The target was a universal stress protein family member from Oryzihumus, with the sequence: MTTSHTPTAPSLPVLAGVVSREDPVAVARVAAQEAARRGCGLRFLQVVPPGTTPEERAEADELTFDAALRALHGRSRVSFTFETVAGDPASVLVDRSGAASLLVVGADVPHGGPAVARWCREHAACEVLTVGGEPIP

The starting design was a 64-residue minibinder, with the sequence: MDEEIKELFEEVYEEYSKEYGDDIKEMLLKPRLSPKGKRYFARIILKNGEIIDVYLIPKKYLEQ

In silico complex, binder last:
């Protein structure tokens, strides 16, 4: 008899993709929940626009770092890192998805703005979970 | 300098040197002041001009 609790294969970390100036709280919370459920690490990656000033970068880092710590409250066994990179969000996230088991990003806004989540769903090397947006029927 | 911060920086240095290899131009240990105190991060400068900031997180923050 070989079937009881089937372990999932060890997996790469969950990657939480946060575009600066977006509210990071929901992405951080969902990503932390998924990392805990999967028993894997969690990588927060904040992408700031290339022209972001040092002051804007520091403000964005503080906000996202605080959201990450709050999302991990009660989950002290989840290993995590927090990175900030300047660049095009869609390109950076797709490039990093090759080292992740799940990419968690915020949903696209309806009008204007880059379609980061759509681009990730079309091009990422791993599963993509979007947070916020369309209601579930 | 805090010994834990030096150890964390060395861990990042080893991990990112393995992943990025010859693409790394420079790695710097940088402080940043915030309302909640001094934070430290590793600034990794790639030869193509990309900059990756990796925050060093002492164990006390993970045990909150």
């Amino acid at each position: 008899m070989t079937t009881s609790h089937t372990p999932t294969a060890p997996s790469l970390p969950v990657l939480a993709g946060v575009v600066s100036r977006e509210d990071p709280v929901a992405v951080a919370r969902v990503a932390a929940q998924e990392a805990a459920r999967r028993g894997c690490g969690l990588r927060f990656l904040q992408v700031v626009p290339p022209g972001t000033t040092p002051e804007e970068r520091a403000e964005a880092d503080e906000l996202t770092f605080d959201a990450a710590l709050r999302a991990l409250h009660g989950r002290s066994r989840v290993s995590f890192t927090f990175e900030t990179v300047a660049g095009d969000p869609a390109s950076v996230l797709v490039d990093r998805s090759g080292a992740a088991s799940l990419l968690v990003v915020g949903a696209d806004v309806p009008h204007g703005g880059p379609a980061v989540a759509r681009w990730c769903r079309e091009h990422a090397a791993c599963e993509v979970l979007t947070v916020g947006g369309e209601p579930i029927p | 300098m805090d010994e834990e911060i030096k150890e964390l920086f060395e861990e990042v240095y080893e991990e990112y040197s393995k992943e990025y290899g010859d693409d790394i131009k420079e790695m710097l240990l940088k402080p940043r002041l915030s309302p909640k105190g001094k934070r430290y991060f590793a600034r990794i400068i790639l030869k193509n001009g990309e900059i990756i900031d990796v925050y060093l997180i002492p164990k006390k923050y993970l045990e909150q």

The site comprised a target strand running from F80 to A86 and the helix beside it, which presented the charged R57, D61, E62 and D66. Target F65, L69, F80 and F82 formed a hydrophobic patch, and target R43 and R96 flanked the site. The binder's third strand paired with the target strand through backbone hydrogen bonds, from binder D53 to target T84 and from binder Y55 to target F82. Binding was never measured, and all structures and outcomes described here were computational predictions. Each design was compared with its parent, the best design up to that point.

The first design, Y13->K + Y16->K + D53->S, was predicted to reduce binding. In the parent, binder Y16 hydrogen-bonded to target E83 and binder D53 formed a salt bridge with target R57, but the variant could not be placed reliably. Both lysines were later tolerated, which pointed to the loss of the aspartate as the likely cause.

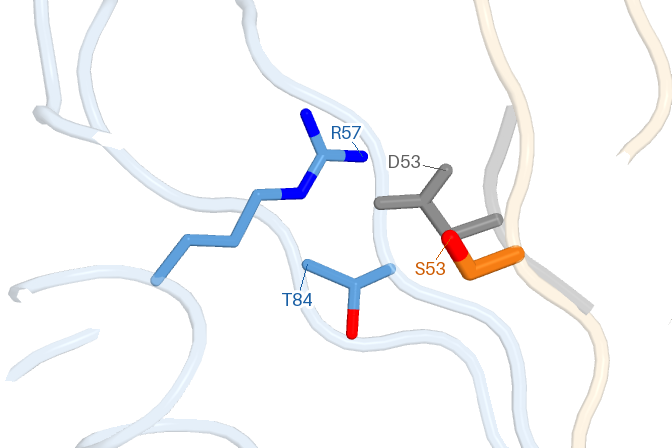
The D53->S mutation, with the old side chain in gray, the new one in orange, and target R57 and T84 in blue. Here and below, any dashes link polar atoms that lie close in one sampled model; the text follows the consensus of the predictions, so the two can differ.

According to the model, Y16->K + Y55->M greatly increased binding, and this design became the parent. Binder K16 formed a salt bridge with target E83, despite lying near the positive target R43. Binder M55 gave up the tyrosine's hydrogen bond to target D61, kept the strand pairing, and settled against target F65 and F82. A flexible, nonpolar side chain plausibly suited these rings, although the two mutations were not tested separately.

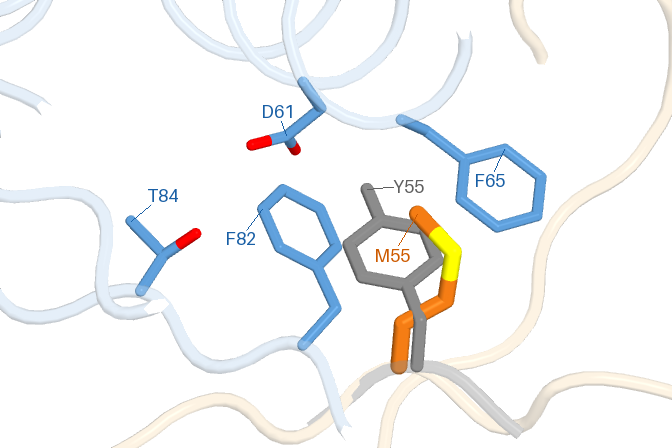
The Y55->M mutation among target D61, F65, F82 and T84.

Predicted binding rose with Y13->K + I24->V + L33->P + I51->V, and all four were carried forward. Binder positions 13 and 24 stayed off the interface, while P33 and V51 only grazed the target. Binder R32 and Q64 even lost interactions, so the contacts did not explain the gain.

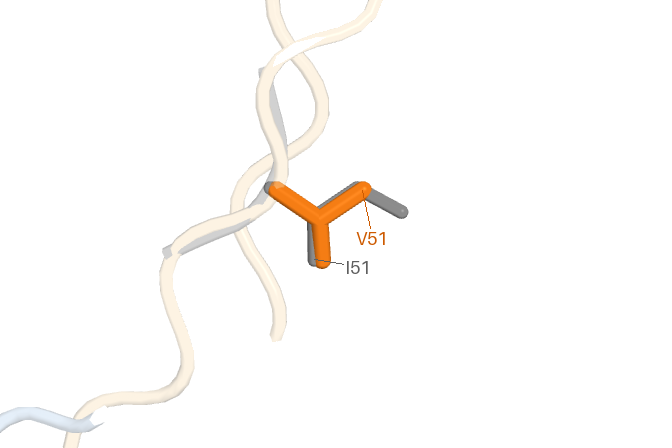
The I51->V mutation, with no target residue near enough to draw.

For R39->S + E50->M + I52->T, the prediction was a large loss of binding. Binder R39 had paired with target E62 and lain against target F65, and serine did neither. Binder T52 exchanged packing against target E83 and V85 for a hydrogen bond to E83, while M50 merely brushed target R96. The lost charge pair and nonpolar contact probably both mattered.

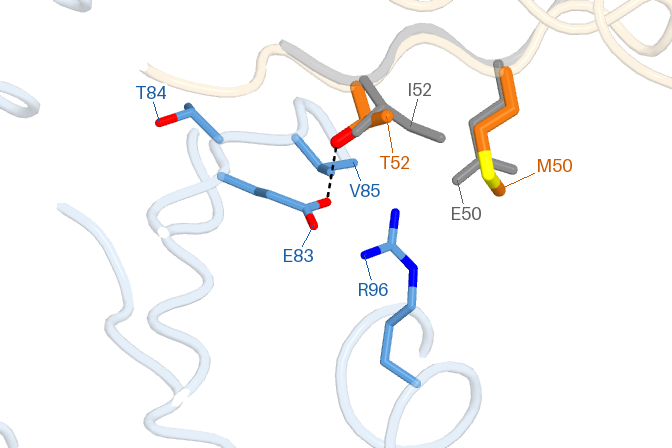
The I52->T and E50->M mutations near target E83, T84, V85 and R96.

The model indicated that Y20->F + L62->V decreased binding. Binder position 20 lost its faint contact with target R96, and V62 still met target F80. Because F20 later appeared in an improved design, the shorter side chain at position 62 was the likelier liability.

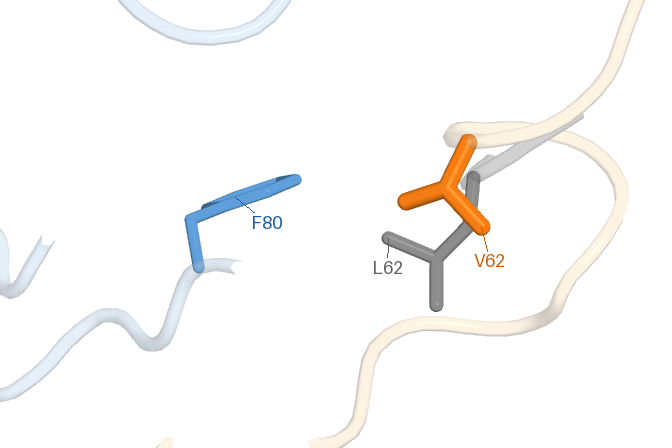
The L62->V mutation beside target F80.

With S34->A + F41->N, computed binding dropped. Alanine lacked the hydroxyl through which binder S34 had bonded to target E62, and N41 lost the phenylalanine's packing against target D61. The salt bridge from binder K36 to target D66 also disappeared, suggesting a looser hold on the helix.

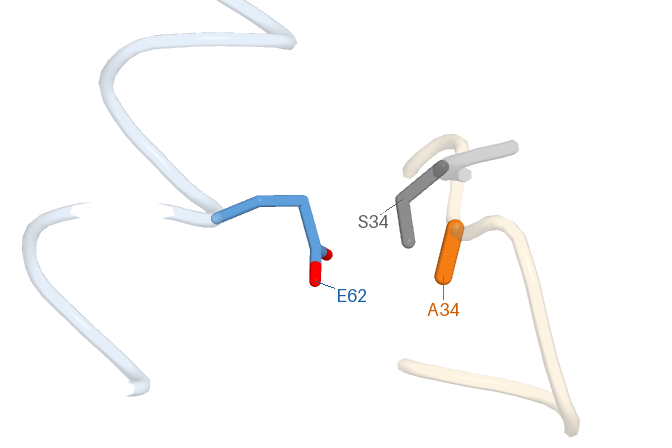
The S34->A mutation beside target E62.

The combination S34->Y + I52->Q + D53->H + M55->I was predicted to reduce binding sharply. The binder adopted a different pose, in which the backbone of H53 paired with target F80 instead of T84, and I55 moved onto target L69, L72 and F80. The salt bridge to target R57 was gone, and binder Y34 found no partner. Altering so much of the pairing strand had apparently shifted its register.

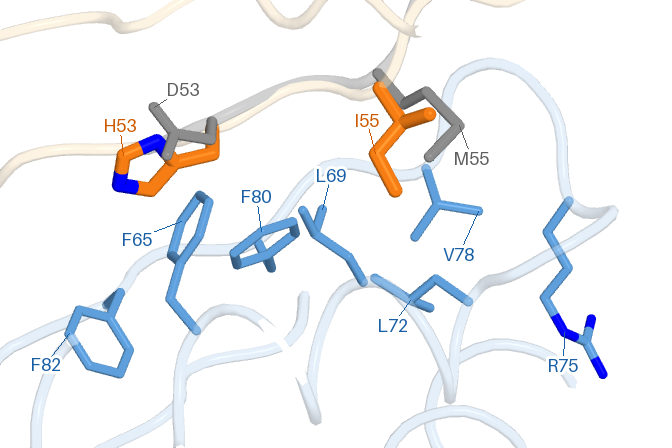
The M55->I and D53->H mutations, with the old binder laid onto the new pose, near target F65, L69, L72, F80 and F82.

In the model, K16->S + R39->K + F41->L + Y61->L decreased binding. Binder K39 preserved the arginine's contacts, but S16 lost the salt bridge to target E83, L41 no longer reached target D61, and L61 kept target F65 while losing L69. These three smaller side chains seemed the more probable cause.

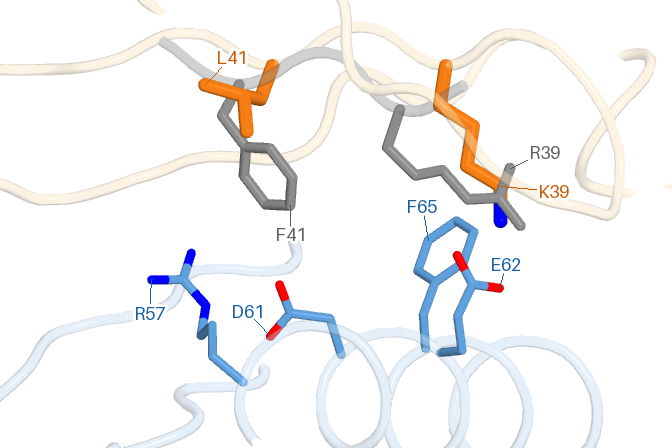
The R39->K and F41->L mutations facing target R57, D61, E62 and F65.

Expected binding fell steeply with K36->E + F41->L + D53->Y. The pose changed again, with binder Y53 lying among target F65, F80 and F82 and pairing with the backbone of F80. Binder L41 joined that patch, and E36 met target H73. The parent's salt bridges to target R57 and D66, both now lost, may have helped to fix its alignment.

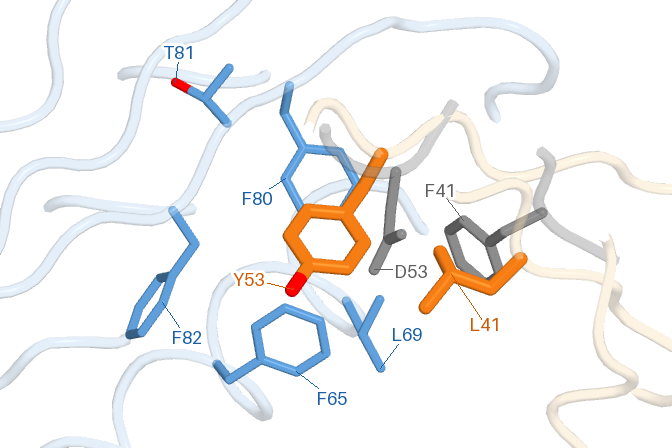
The D53->Y and F41->L mutations, with the old binder laid onto the new pose, near target F65, L69, F80 and F82.

The pair R43->K + D53->E was predicted to leave binding about the same, and the parent was retained. Binder E53 kept both the salt bridge to target R57 and the backbone bond to target T84, suggesting that either acid could serve. Binder K43 no longer held a positive charge close to target R57, but there was no net benefit.

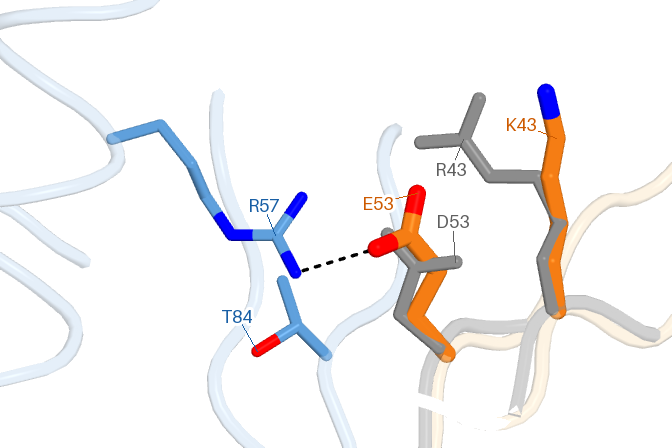
The D53->E and R43->K mutations near target R57 and T84.

According to the model, K16->Y + P35->A + K36->S + I57->F weakened binding. Binder F57 extended the isoleucine's contact with target F65 and F80 to L69 and F82. However, binder Y16 replaced the salt bridge to target E83 with hydrogen bonding and packing, S36 lost the bridge to target D66, and A35 made no contact. The wider hydrophobic coverage apparently did not compensate.

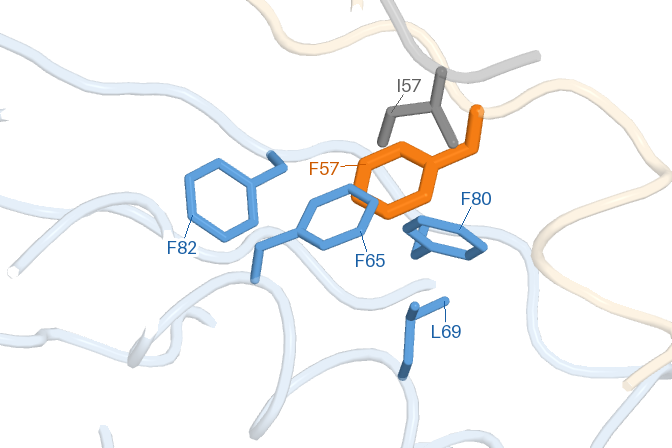
The I57->F mutation among target F65, L69, F80 and F82.

Modelled binding dropped sharply with P33->Q + E50->W + D53->N. Binder Q33 lost a marginal contact with target A58, and W50 came to rest on target D95. Binder N53 kept the backbone bond to target T84 but no longer engaged target R57. Since asparagine is close to aspartate in shape, the missing charge was a plausible cause, though not an isolated one.

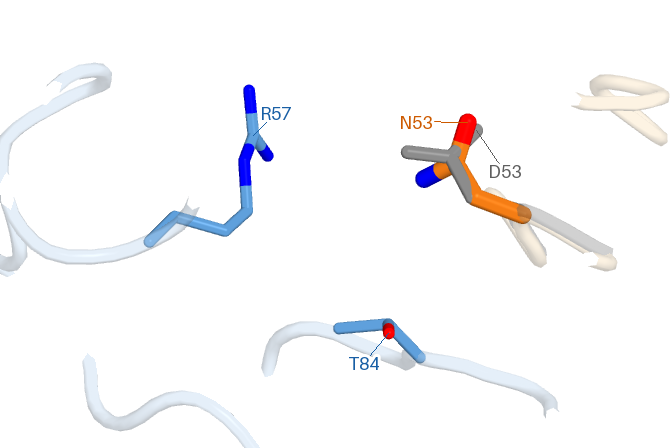
The D53->N mutation near target R57 and T84.

For Y20->D + E50->Q + Y61->F, the prediction was reduced binding. Binder D20 gained a salt bridge to target R96, and Q50 packed against target V85. Against this, binder F61 lost the tyrosine's contact with target L69, and binder D53 ceased to pack against target R57. The contacts did not make clear why the balance was unfavorable.

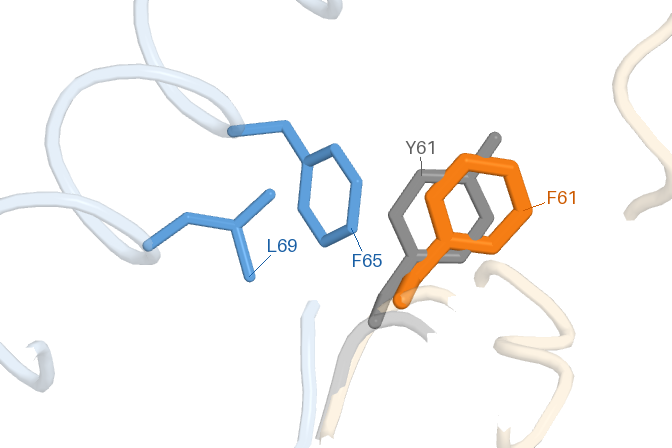
The Y61->F mutation beside target F65 and L69.

The model indicated that E19->Q + R39->A + D53->Q greatly decreased binding, and it found no dependable placement for the binder. Binder E19 had only skimmed target R43, whereas R39 and D53 had formed salt bridges with target E62 and R57. Removing both bridges together was the likeliest explanation.

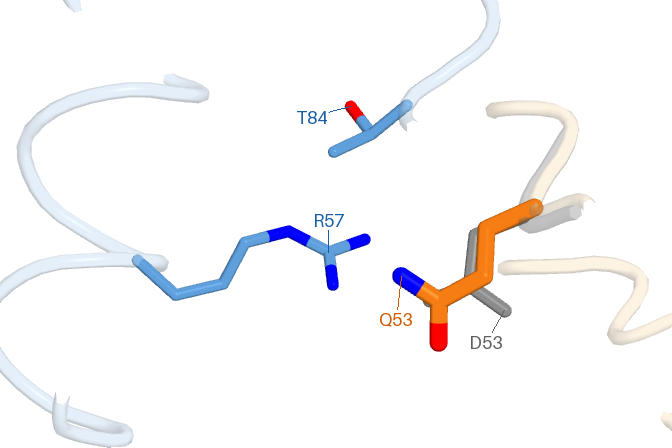
The D53->Q mutation, with the variant laid onto the parent's pose, near target R57 and T84.

With R39->E + E50->L + L62->M, predicted binding declined. Binder L50 gained contact with target V85, and M62 stayed against target F80. The charge reversal at binder position 39, however, removed the salt bridge to target E62, which also lost its hydrogen bond from binder S34. This acidic stretch of helix appeared to favor a positive partner.

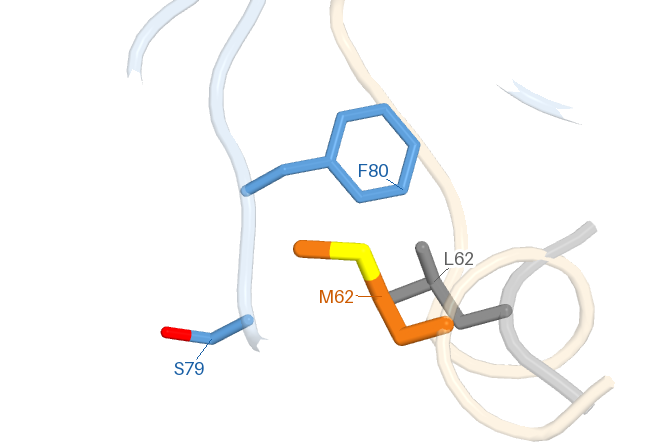
The L62->M mutation beside target S79 and F80.

The pair R32->E + D53->E was predicted to reduce binding. Binder E32 removed a like charge from beside target R57 but made no stable contact, and E53 kept its salt bridge to that arginine. As E53 had been tolerated earlier, suspicion fell on position 32, although the contacts offered no clear reason.

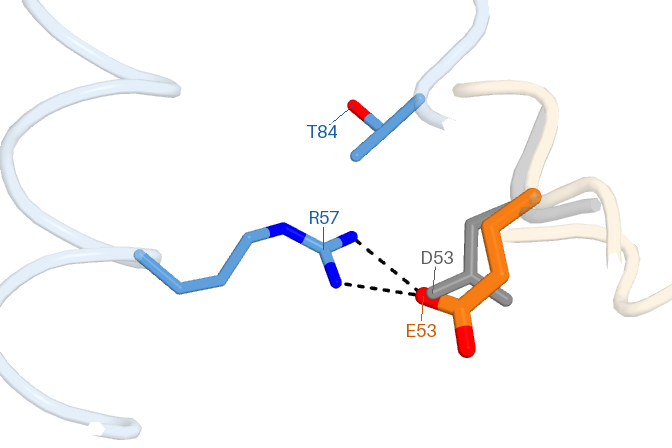
The D53->E mutation near target R57 and T84.

According to the model, Y20->F + S34->Y + E50->M increased binding, and this design became the parent. Where binder S34 had reached only target E62, Y34 lay across target A58, D61 and E62 and hydrogen-bonded to R57 and D61. Binder F20 packed against target R96, binder E19 gained salt bridges to target R43 and R96, and M50 made only glancing contact. The tyrosine's ring and hydroxyl seemed well suited to the polar helix, but no mutation could be credited alone.

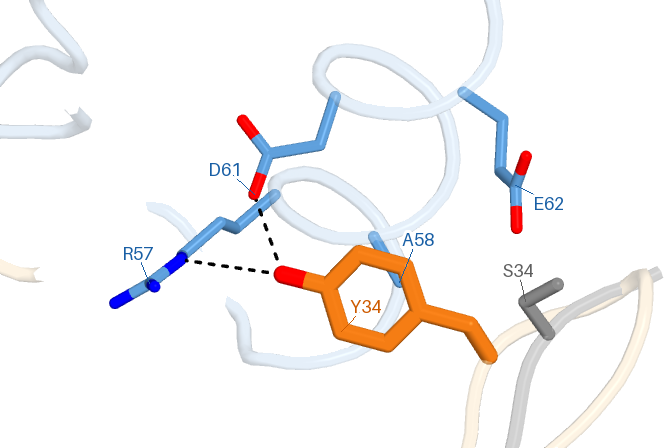
The S34->Y mutation facing target R57, A58, D61 and E62.

Computed binding fell steeply with M55->V + E63->Y. Binder position 63 had no stable contact before or after. Binder V55 still touched target F65 and F82, but binder Y34 lost its contacts with target R57 and A58. The short, branched valine may have filled the patch less well than methionine and altered how the binder sat.

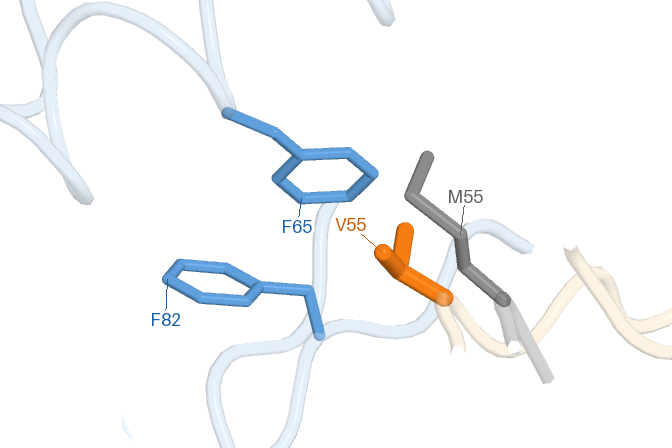
The M55->V mutation beside target F65 and F82.

The best design overall therefore carried Y13->K + Y16->K + Y20->F + I24->V + L33->P + S34->Y + E50->M + I51->V + Y55->M. It was predicted to bind far better than the starting design, through a confidently modelled interface, and had the sequence: MDEEIKELFEEVKEEKSKEFGDDVKEMLLKPRPYPKGKRYFARIILKNGMVIDVMLIPKKYLEQ

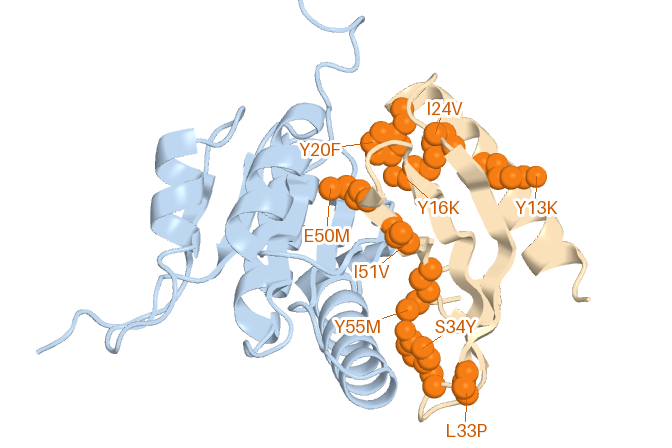
The final complex, with the target in pale blue, the binder in pale orange, and side chains that differ from the start as orange spheres.

Taken together, the predictions favored a binder strand paired with target F82 and T84, carrying an acid at position 53 for target R57 and methionine at position 55 for target F65 and F82. Binder I52 and V54 packed along the target strand, while I57, Y61 and L62 covered the hydrophobic patch. Around this core, the favored designs placed positive side chains at binder positions 16, 36 and 39, opposite target E83, D66 and E62 respectively. The best also set binder Y34 against the helix and binder E19 and F20 against target R96.

The changes to avoid, on these predictions, were neutralizing binder position 53, removing the positive charge at 39, placing a β-branched residue at 55, and shrinking the side chains at 41, 61 or 62. Because the mutations were made in groups, each of these preferences remained an inference. Added hydrophobic contact did not rescue predicted binding in any design that gave up a salt bridge to target R57, E62 or D66.